User: What is the target?

Advisor: It is a DUF4920 domain-containing protein from the Bacteroidota/Chlorobiota group, possibly just one domain of it.

User: Here are the starting sequences.

Target: MKYIKFLPVIIFLFSFTALSQNDDMKKEGEKVEAKELADGILYGADINSDLKVLGVADIYNDTSAYVGKTVVLKGNMSELCRTGGCWTVLSDGTNNIRALTLHKFIMPKEMDITGKVAVVEGVFSIKEITEEQAKHFAEEAGTDPNLVKGPQKMYRILATGIKILK

Binder, an 88-residue minibinder: NPPEYEYDKELDLATIKVNGKTYFVNIHEIYPEKINGKDILLVRAAYQDKKLKRFISIEIGIQYEKEGKLTEEEMIELAMQGIAEVLQ

Modelled complex:
């Protein structure tokens, strides 16, 4: 049985500007910063230009073809996680696909997403979530959780990178 | 008493029960860093205070001792323990 030996937990508050040391011991787990590109701002890892760019409808028309596969998805941003920029929703006006950053990178939580388009790379899957979980995600988006009825299917991408187009 | 929690890695969403109260907690960032010669797990998270209709930020550092790198599961376990202590 392998467990981490836990010293007494030291919980402390520090500013958001806590300095990251740039030495050899920090190469793993280093915070991924935004990259400004000619056509937008990239959060996370580069988008693989060799992959076909899909729309939301392309995935919905044949979800079984994409489940478990890495995709590149382009769509209109309809929602953003307002607690910490940890997910966004891409929409074609009818159907939605959620892109999750998995605590590896973040987008600015106060961003105005009106009219914005994003390109997301990551693994596509479908997850059933409870009504309570779905209400929680509505709260994070700043939308009315009381409009959520029953369990939901979440169509999602576990994102490695998100580029928000200019 | 260790806190009761569930972490759904496919949703990146934690459910933590502390003192009979249930919290949905989002981890925004989690990474190890060496600070003053010590191994520290840095965690940025938030939960909603439903009475205030506001999200409350949790920013903590958790000292740990391990040879080698923490796995994802180990980082989440440490983070959940530290967050639960803040919520008590």
């Amino acid at each position: 049985m392998k467990y981490i030996k836990f010293l007494p937990v030291i919980i402390f508050l520090f500013s958001f500007t806590a300095l990251s040391q740039n030495d050899d011991m920090k190469k793993e787990g280093e915070k991924v910063e935004a990259k400004e590109l000619a056509d937008g701002i990239l959060y996370g890892a580069d988008i693989n230009s060799d992959l076909k760019v899909l729309g939301v409808a392309d995935i919905y028309n044949d979800t079984s073809a994409y489940v478990g596969k890495t995709v590149v998805l382009k769509g209109n941003m309809s929602e953003l996680c307002r607690t910490g920029g940890c997910w966004t929703v891409l929409s074609d006006g009818t159907n939605n696909i959620r892109a999750l950053t998995l605590h590896k990178f973040i987008m600015p939580k106060e961003m105005d997403i009106t009219g914005k388009v994003a390109v997301v790379e990551g693994v596509f899957s479908i997850k059933e979530i409870t009504e309570e979980q779905a209400k929680h995600f509505a709260e994070e988006a700043g939308t009315d959780p009381n409009l959520v009825k029953g369990p939901q299917k979440m169509y999602r991408i576990l994102a490695t990178g998100i580029k928000i187009l200019k | 008493n260790p806190p009761e929690y569930e972490y759904d890695k496919e949703l990146d969403l934690a459910t933590i029960k502390v003192n009979g109260k249930t919290y949905f907690v989002n981890i925004h960032e989690i990474y190890p860093e060496k600070i003053n010669g010590k191994d520290i797990l840095l965690v940025r998270a938030a939960y909603q205070d439903k009475k205030l209709k506001r999200f409350i930020s949790i920013e903590i550092g958790i000292q740990y001792e391990k040879e080698g790198k923490l796995t994802e599961e180990e980082m989440i376990e440490l983070a959940m323990q530290g967050i639960a202590e803040v919520l008590q």

Where does it sit?

Advisor: It spans the target's greasy N-terminal stretch, loops around Thr83 and His103, strands bearing Lys127 and Arg156, and a helix carrying His136, Glu139 and Glu140. All structures and binding outcomes here are predictions from modeled complexes, not measurements. Each round changes the binder and is compared with the reference, the best design so far.

User: The first round puts lysine in place of Glu29, a strand residue resting against target Lys31 and Ile106. Any predicted binding penalty?

Advisor: None, and no bonus either. The pose shifts, and the lysine only grazes target Glu33, His103, Lys104 and Ile106. A negative charge seems dispensable here in this design.

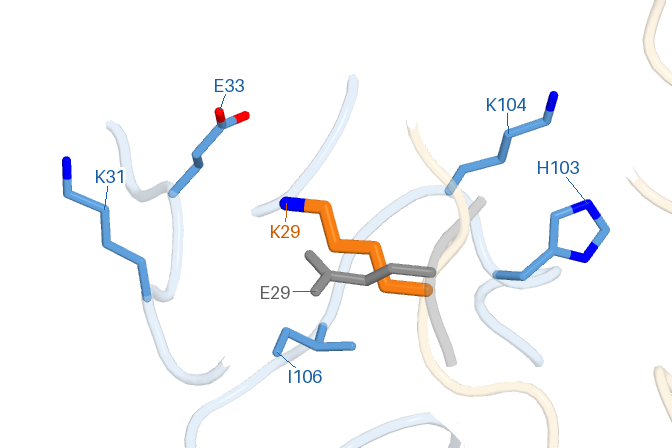
Lysine in place of Glu29 near target Lys31, His103 and Ile106, with the old side chain gray, the new one orange and target residues blue. The close-ups each come from a single predicted structure, whose polar contacts are dashed; the discussion ignores those that don't recur across predictions.

User: Next come isoleucine in place of Phe55, which lies against target Thr83, Glu139 and Glu140, and glutamine in place of Glu74, which touches target Ile4. Do they impair predicted binding?

Advisor: Yes, binding is predicted to suffer, and no reliable pose emerges. Losing the broad aromatic ring may matter, but either substitution could be responsible.

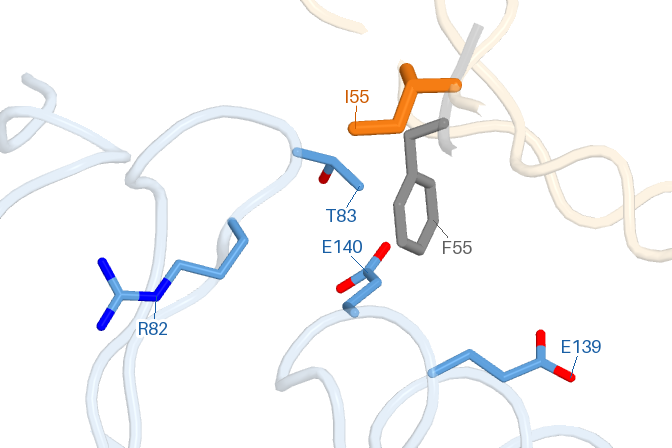
Isoleucine in place of Phe55, with target Arg82, Thr83, Glu139 and Glu140.

User: Take tyrosine in place of Leu70, a loop residue that brushes target Ile4. What is the predicted binding consequence?

Advisor: None. The tyrosine finds no lasting contact. The pose shifts, and binder His28 reaches target His103 while hydrogen bonds to target His103 and His136 disappear. Position 70 is probably peripheral.

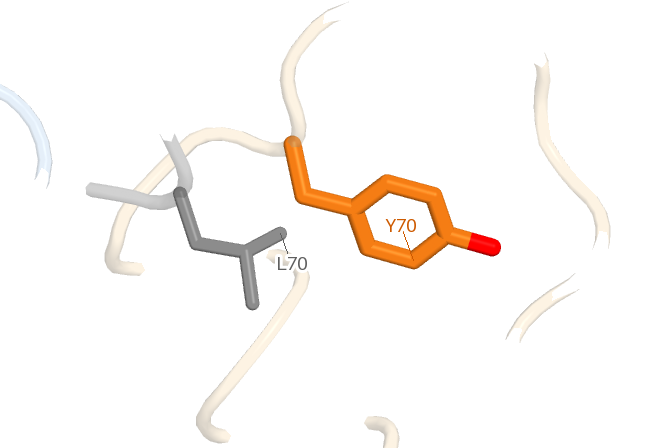
Tyrosine in place of Leu70, with the old binder laid onto the new pose and no target residue close enough to draw.

User: Any predicted penalty from glutamate in place of Ile30, which touches target His103, plus phenylalanine in place of Arg44, which sits near the like charge of target Lys31?

Advisor: No penalty is predicted, and no gain. The glutamate hydrogen-bonds to His103, while the phenylalanine makes no steady contact. Binder Leu13 loses target His136 and Phe137, so gains and losses may cancel.

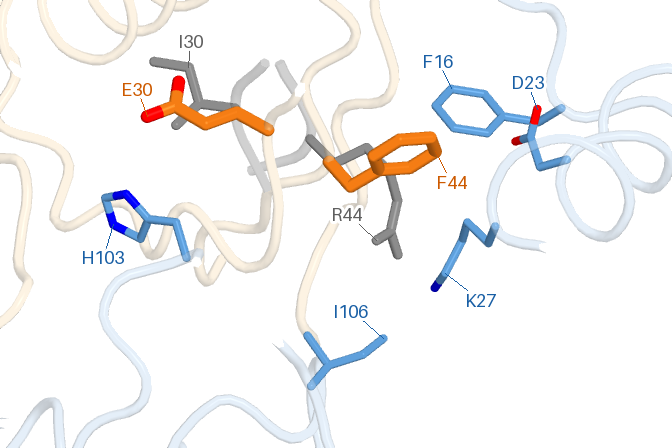
Glutamate in place of Ile30 and phenylalanine in place of Arg44, with target residues including Lys27, His103 and Ile106.

User: Binder Glu10 lies against target Lys127 and Arg156, salt-bridging the latter, and binder Ile60 rests on target Ile11. Does glutamine in place of Glu10, with valine in place of Ile60, impair binding?

Advisor: No, predicted binding is left intact. Glutamine keeps the packing and a backbone hydrogen bond to Arg156, and trades the salt bridge for a hydrogen bond, which may be enough. The valine skims target Phe12 and Leu13.

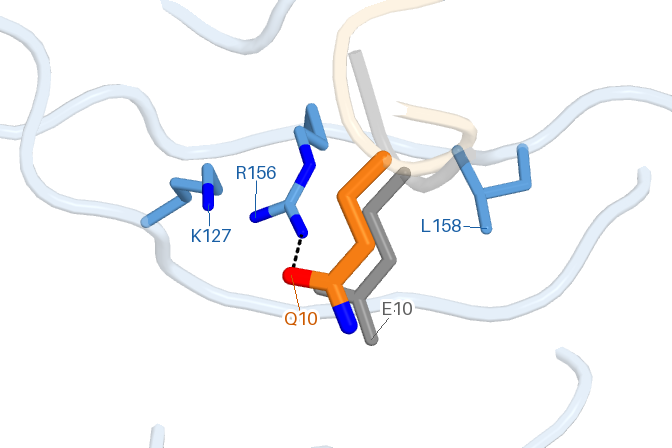
Glutamine in place of Glu10, with target Lys127, Arg156 and Leu158.

User: Now valine in place of Ile60 comes with isoleucine in place of Leu42, a strand residue with no steady target contact. The predicted consequence?

Advisor: Improvement. This becomes the reference, carrying both substitutions forward. Binder Ile42 stays off the target and Val60 lightly touches target Ile10 and Ile11. Binder Tyr31 gains target Lys31, while binder Leu13 loses target Phe137. Both new residues are beta-branched, which suits strands, but the contacts don't explain the gain and neither substitution is tested alone.

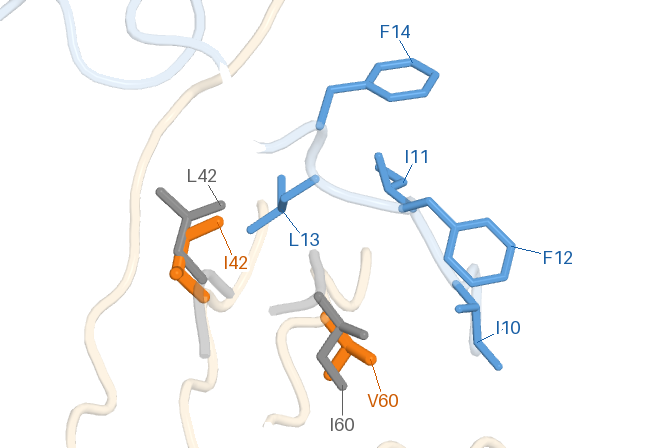
Valine in place of Ile60 and isoleucine in place of Leu42, with target Ile10 through Phe14.

User: Any predicted cost to serine in place of Ile30, the residue against target His103?

Advisor: None, nor any benefit, so the reference stays. The pose shifts and serine only just reaches His103. Since glutamate was also tolerated, a greasy side chain seems unnecessary here at this stage.

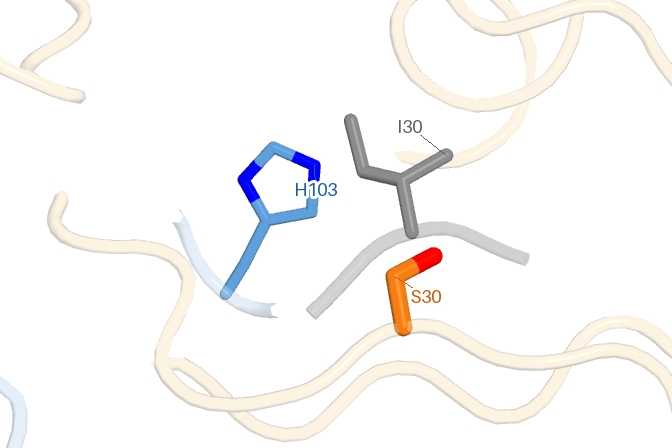
Serine in place of Ile30, with target His103.

User: Does phenylalanine in place of Glu74, the helix residue touching target Ile4, impair binding?

Advisor: Yes, predicted binding is severely impaired, and the complex cannot be placed with confidence. A ring might seem suited to that greasy stretch, but both variants that replace this glutamate lose ground, so its charge may matter.

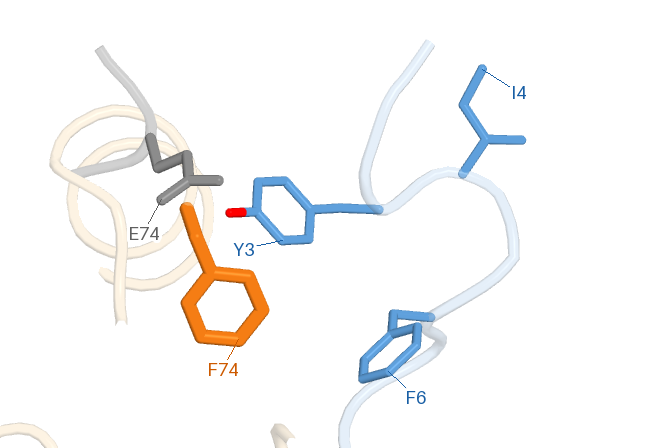
Phenylalanine in place of Glu74, with target Tyr3, Ile4 and Phe6.

User: Consider lysine in place of Phe24, which leans on Glu132 and His136 of the target helix. A verdict on the predicted effect?

Advisor: Improvement, and a large one. Lys24 joins Ile42 and Val60 in the new reference. It only grazes Glu132, but binder Leu11 gains target Gln133 and binder Leu13 regains target Phe137. Removing the ring may let those leucines settle against the helix, and a positive charge plausibly suits its glutamates, although no salt bridge appears.

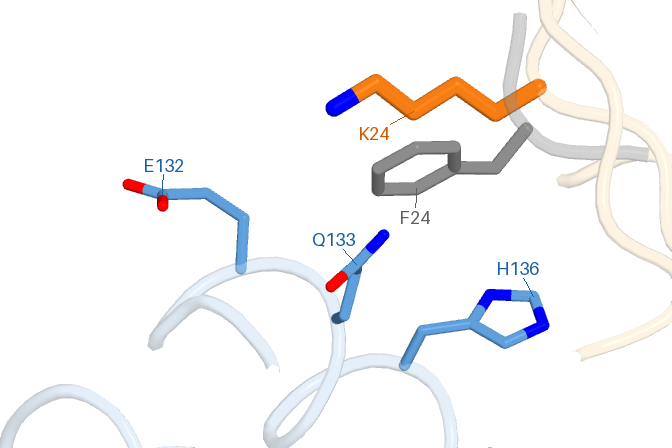
Lysine in place of Phe24, with target Glu132, Gln133 and His136.

User: Binder Ile30 now both touches target His103 and shares a backbone hydrogen bond with it, while binder Glu59 brushes target Phe12. Any penalty from valine in place of Ile30 with glutamine in place of Glu59?

Advisor: Yes, a heavy predicted penalty, with no dependable pose. Position 30 accepted larger changes in earlier references, which casts suspicion on Gln59 without isolating it.

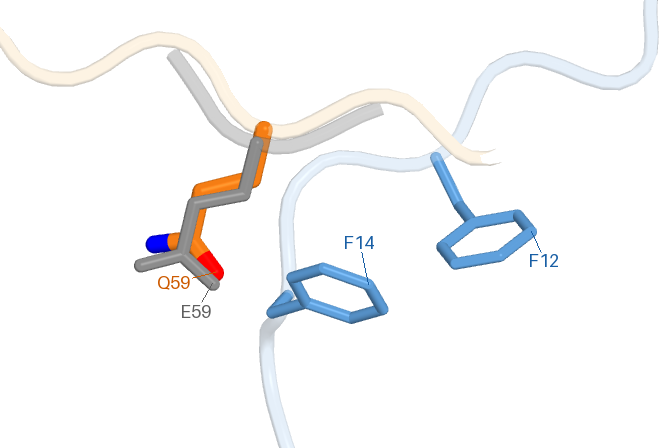
Glutamine in place of Glu59 near target Phe12 and Phe14, with the variant laid onto the earlier design's pose.

User: Binder Glu29 now salt-bridges target Lys31 and touches target Ile106, and binder Tyr31 lies along target Glu30 and Lys31. Does glycine in place of Glu29, with lysine in place of Tyr31, impair binding?

Advisor: Yes, sharply, in the prediction. The pose shifts, glycine hardly reaches target His103, and binder Gln48 loses its hydrogen bond to target Glu139. The new lysine salt-bridges target Glu33, apparently too little to compensate.

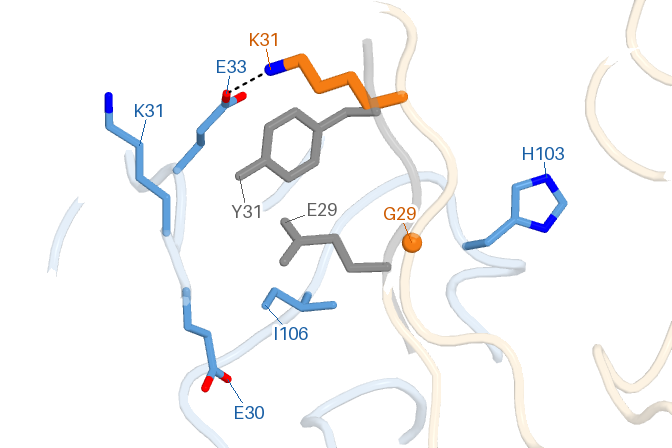
Glycine in place of Glu29 and lysine in place of Tyr31, with target Glu30, Lys31, Glu33, His103 and Ile106.

User: How would you sum up the prediction for histidine in place of Glu59, which has only that light touch on target Phe12?

Advisor: Decline, and a steep one. In a shifted pose, the histidine meets target Leu100 and makes backbone hydrogen bonds with target His103. Binder Tyr31 loses target Glu30, and binder Gln48 loses its bond to target Glu139. The new contacts seem to come at the expense of a better arrangement.

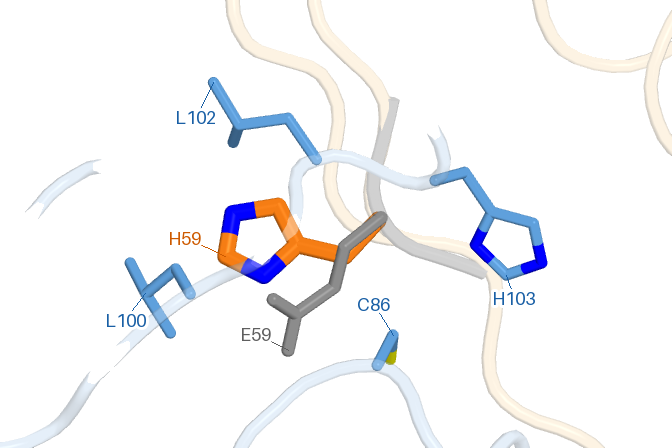
Histidine in place of Glu59 near target Cys86, Leu100, Leu102 and His103, with the old binder laid onto the new pose.

User: Any penalty from aspartate in place of Glu29, the partner of target Lys31, plus asparagine in place of Gln48, which hydrogen-bonds to target Glu139?

Advisor: Yes, a large one is predicted, and the pose is uncertain. Both substitutions keep the chemistry but shorten the side chain, so reach may matter at either position or both.

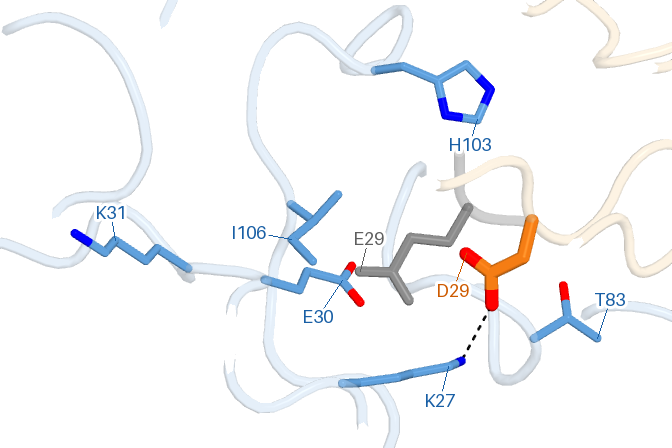
Aspartate in place of Glu29, with target residues including Lys31, His103 and Ile106.

User: Binder Glu10 now salt-bridges both target Lys127 and Arg156. Does glycine in place of Glu10 impair binding?

Advisor: Yes, predicted binding falls greatly, leaving no trustworthy pose. Since glutamine was tolerated earlier, the likely loss is a long polar side chain rather than charge alone. Glycine may also loosen the loop.

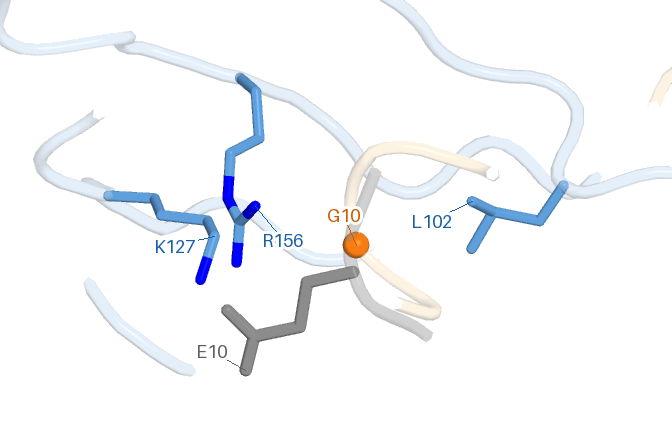
Glycine in place of Glu10 near target Leu102, Lys127 and Arg156, with the variant laid onto the earlier design's pose.

User: Binder His28 hydrogen-bonds to target Thr83 and nestles against target Gly84 and Cys86. What verdict fits the prediction for tyrosine in place of His28?

Advisor: Decline, by a wide margin. Tyrosine touches the same residues but loses the hydrogen bond, and binder Ile27 and Tyr31 lose target His103 and Glu30, respectively. This loop probably prefers a compact ring that can bond to Thr83.

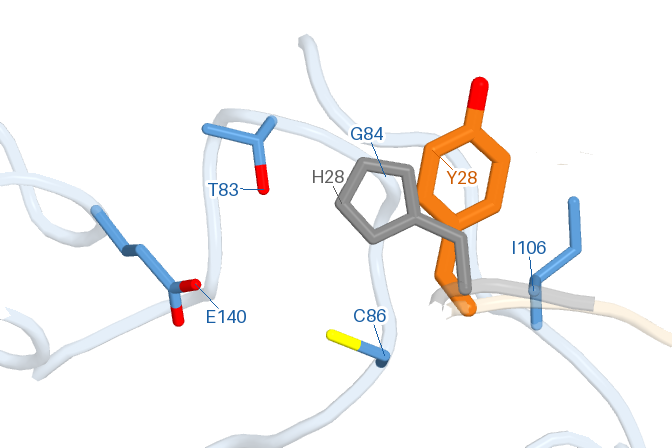
Tyrosine in place of His28, with target residues including Thr83, Gly84 and Cys86.

User: Any penalty from glutamine in place of Arg44, still near target Lys31, with tyrosine in place of Phe55, which lies against target Thr83, His136, Glu139 and Glu140?

Advisor: Yes, a severe one is expected, and the modeling settles on no clear pose. Easing charge repulsion ought to help, so the added hydroxyl may crowd the site, but the two effects cannot be separated.

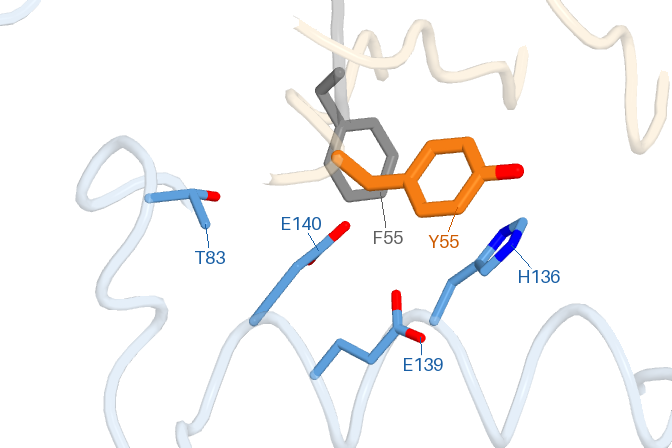
Tyrosine in place of Phe55, with target Thr83, His136, Glu139 and Glu140.

User: Does glycine in place of Glu29 impair binding by itself, given that residue's contacts with target Lys31 and Ile106?

Advisor: Yes, predicted binding drops steeply, with no convincing pose. Glycine offers no side chain and tends to destabilize strands. Since lysine was tolerated in the starting design, length may count for more than charge.

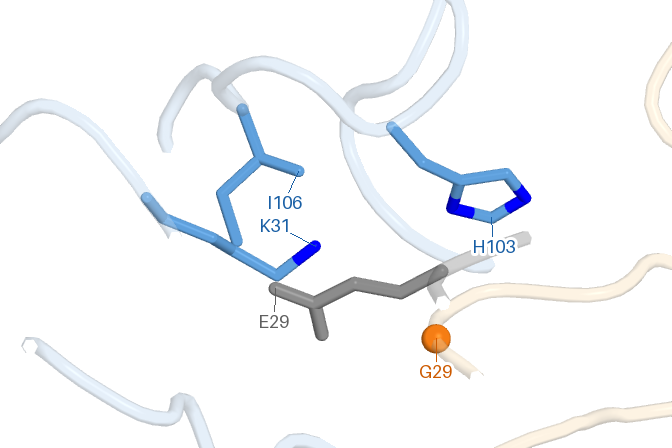
Glycine in place of Glu29, with target Lys31, His103 and Ile106.

User: And glutamine in place of Tyr31, whose ring lies along target Glu30 and Lys31? A verdict on the prediction.

Advisor: Decline. Glutamine hydrogen-bonds to the backbone of target Lys104 instead. Binder Glu29 loses its salt bridge to target Lys31, and binder Leu13 loses target Phe137. The ring probably helps hold that target loop in position.

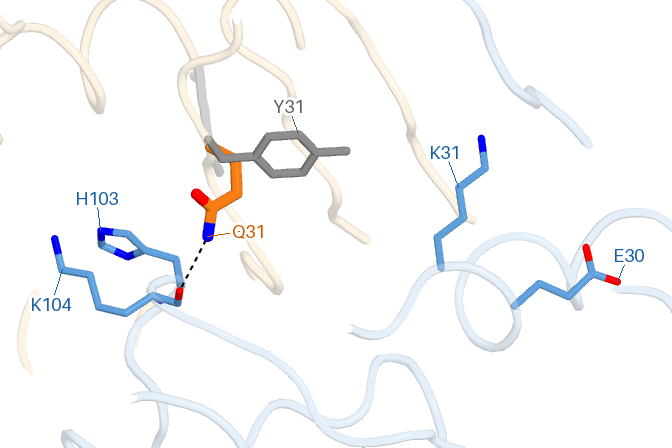
Glutamine in place of Tyr31, with target Glu30, Lys31, His103 and Lys104.

User: Which design comes out best?

Advisor: The reference carrying Lys24, Ile42 and Val60. It is predicted to bind far better than the start, with a confidently modeled interface.

Final binder: NPPEYEYDKELDLATIKVNGKTYKVNIHEIYPEKINGKDILIVRAAYQDKKLKRFISIEVGIQYEKEGKLTEEEMIELAMQGIAEVLQ

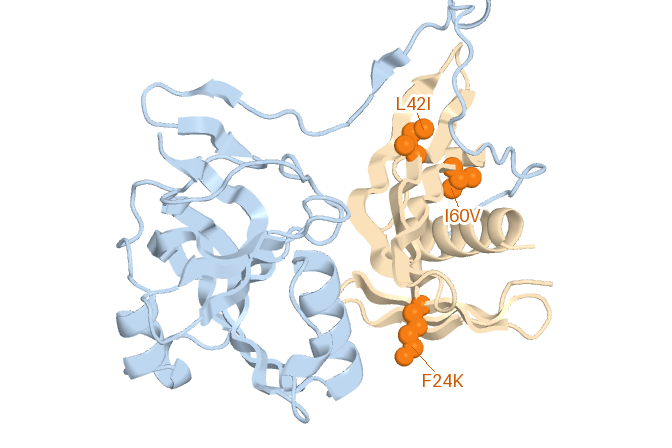
The whole final complex, with the target pale blue, the binder pale orange and side chains that differ from the start as orange spheres.

User: What does this target want from a binder?

Advisor: The predictions favor a long polar side chain at binder position 10, facing target Lys127 and Arg156, and histidine at 28, bonding to target Thr83. Around target Lys31, they favor a long residue at 29 and tyrosine at 31. Along the target helix, lysine beats phenylalanine at 24, while the binder's Leu11, Leu13, Gln48 and Phe55 supply contacts, though none of those is tested alone.

The predictions also favor keeping glutamate at binder positions 59 and 74, for reasons the contacts leave unclear, and pairing Ile42 with Val60. Positions 30 and 70 look more forgiving, at least in earlier references. The substitutions to avoid are glycine at 10 or 29, tyrosine at 28, glutamine at 31, histidine at 59 and phenylalanine at 74.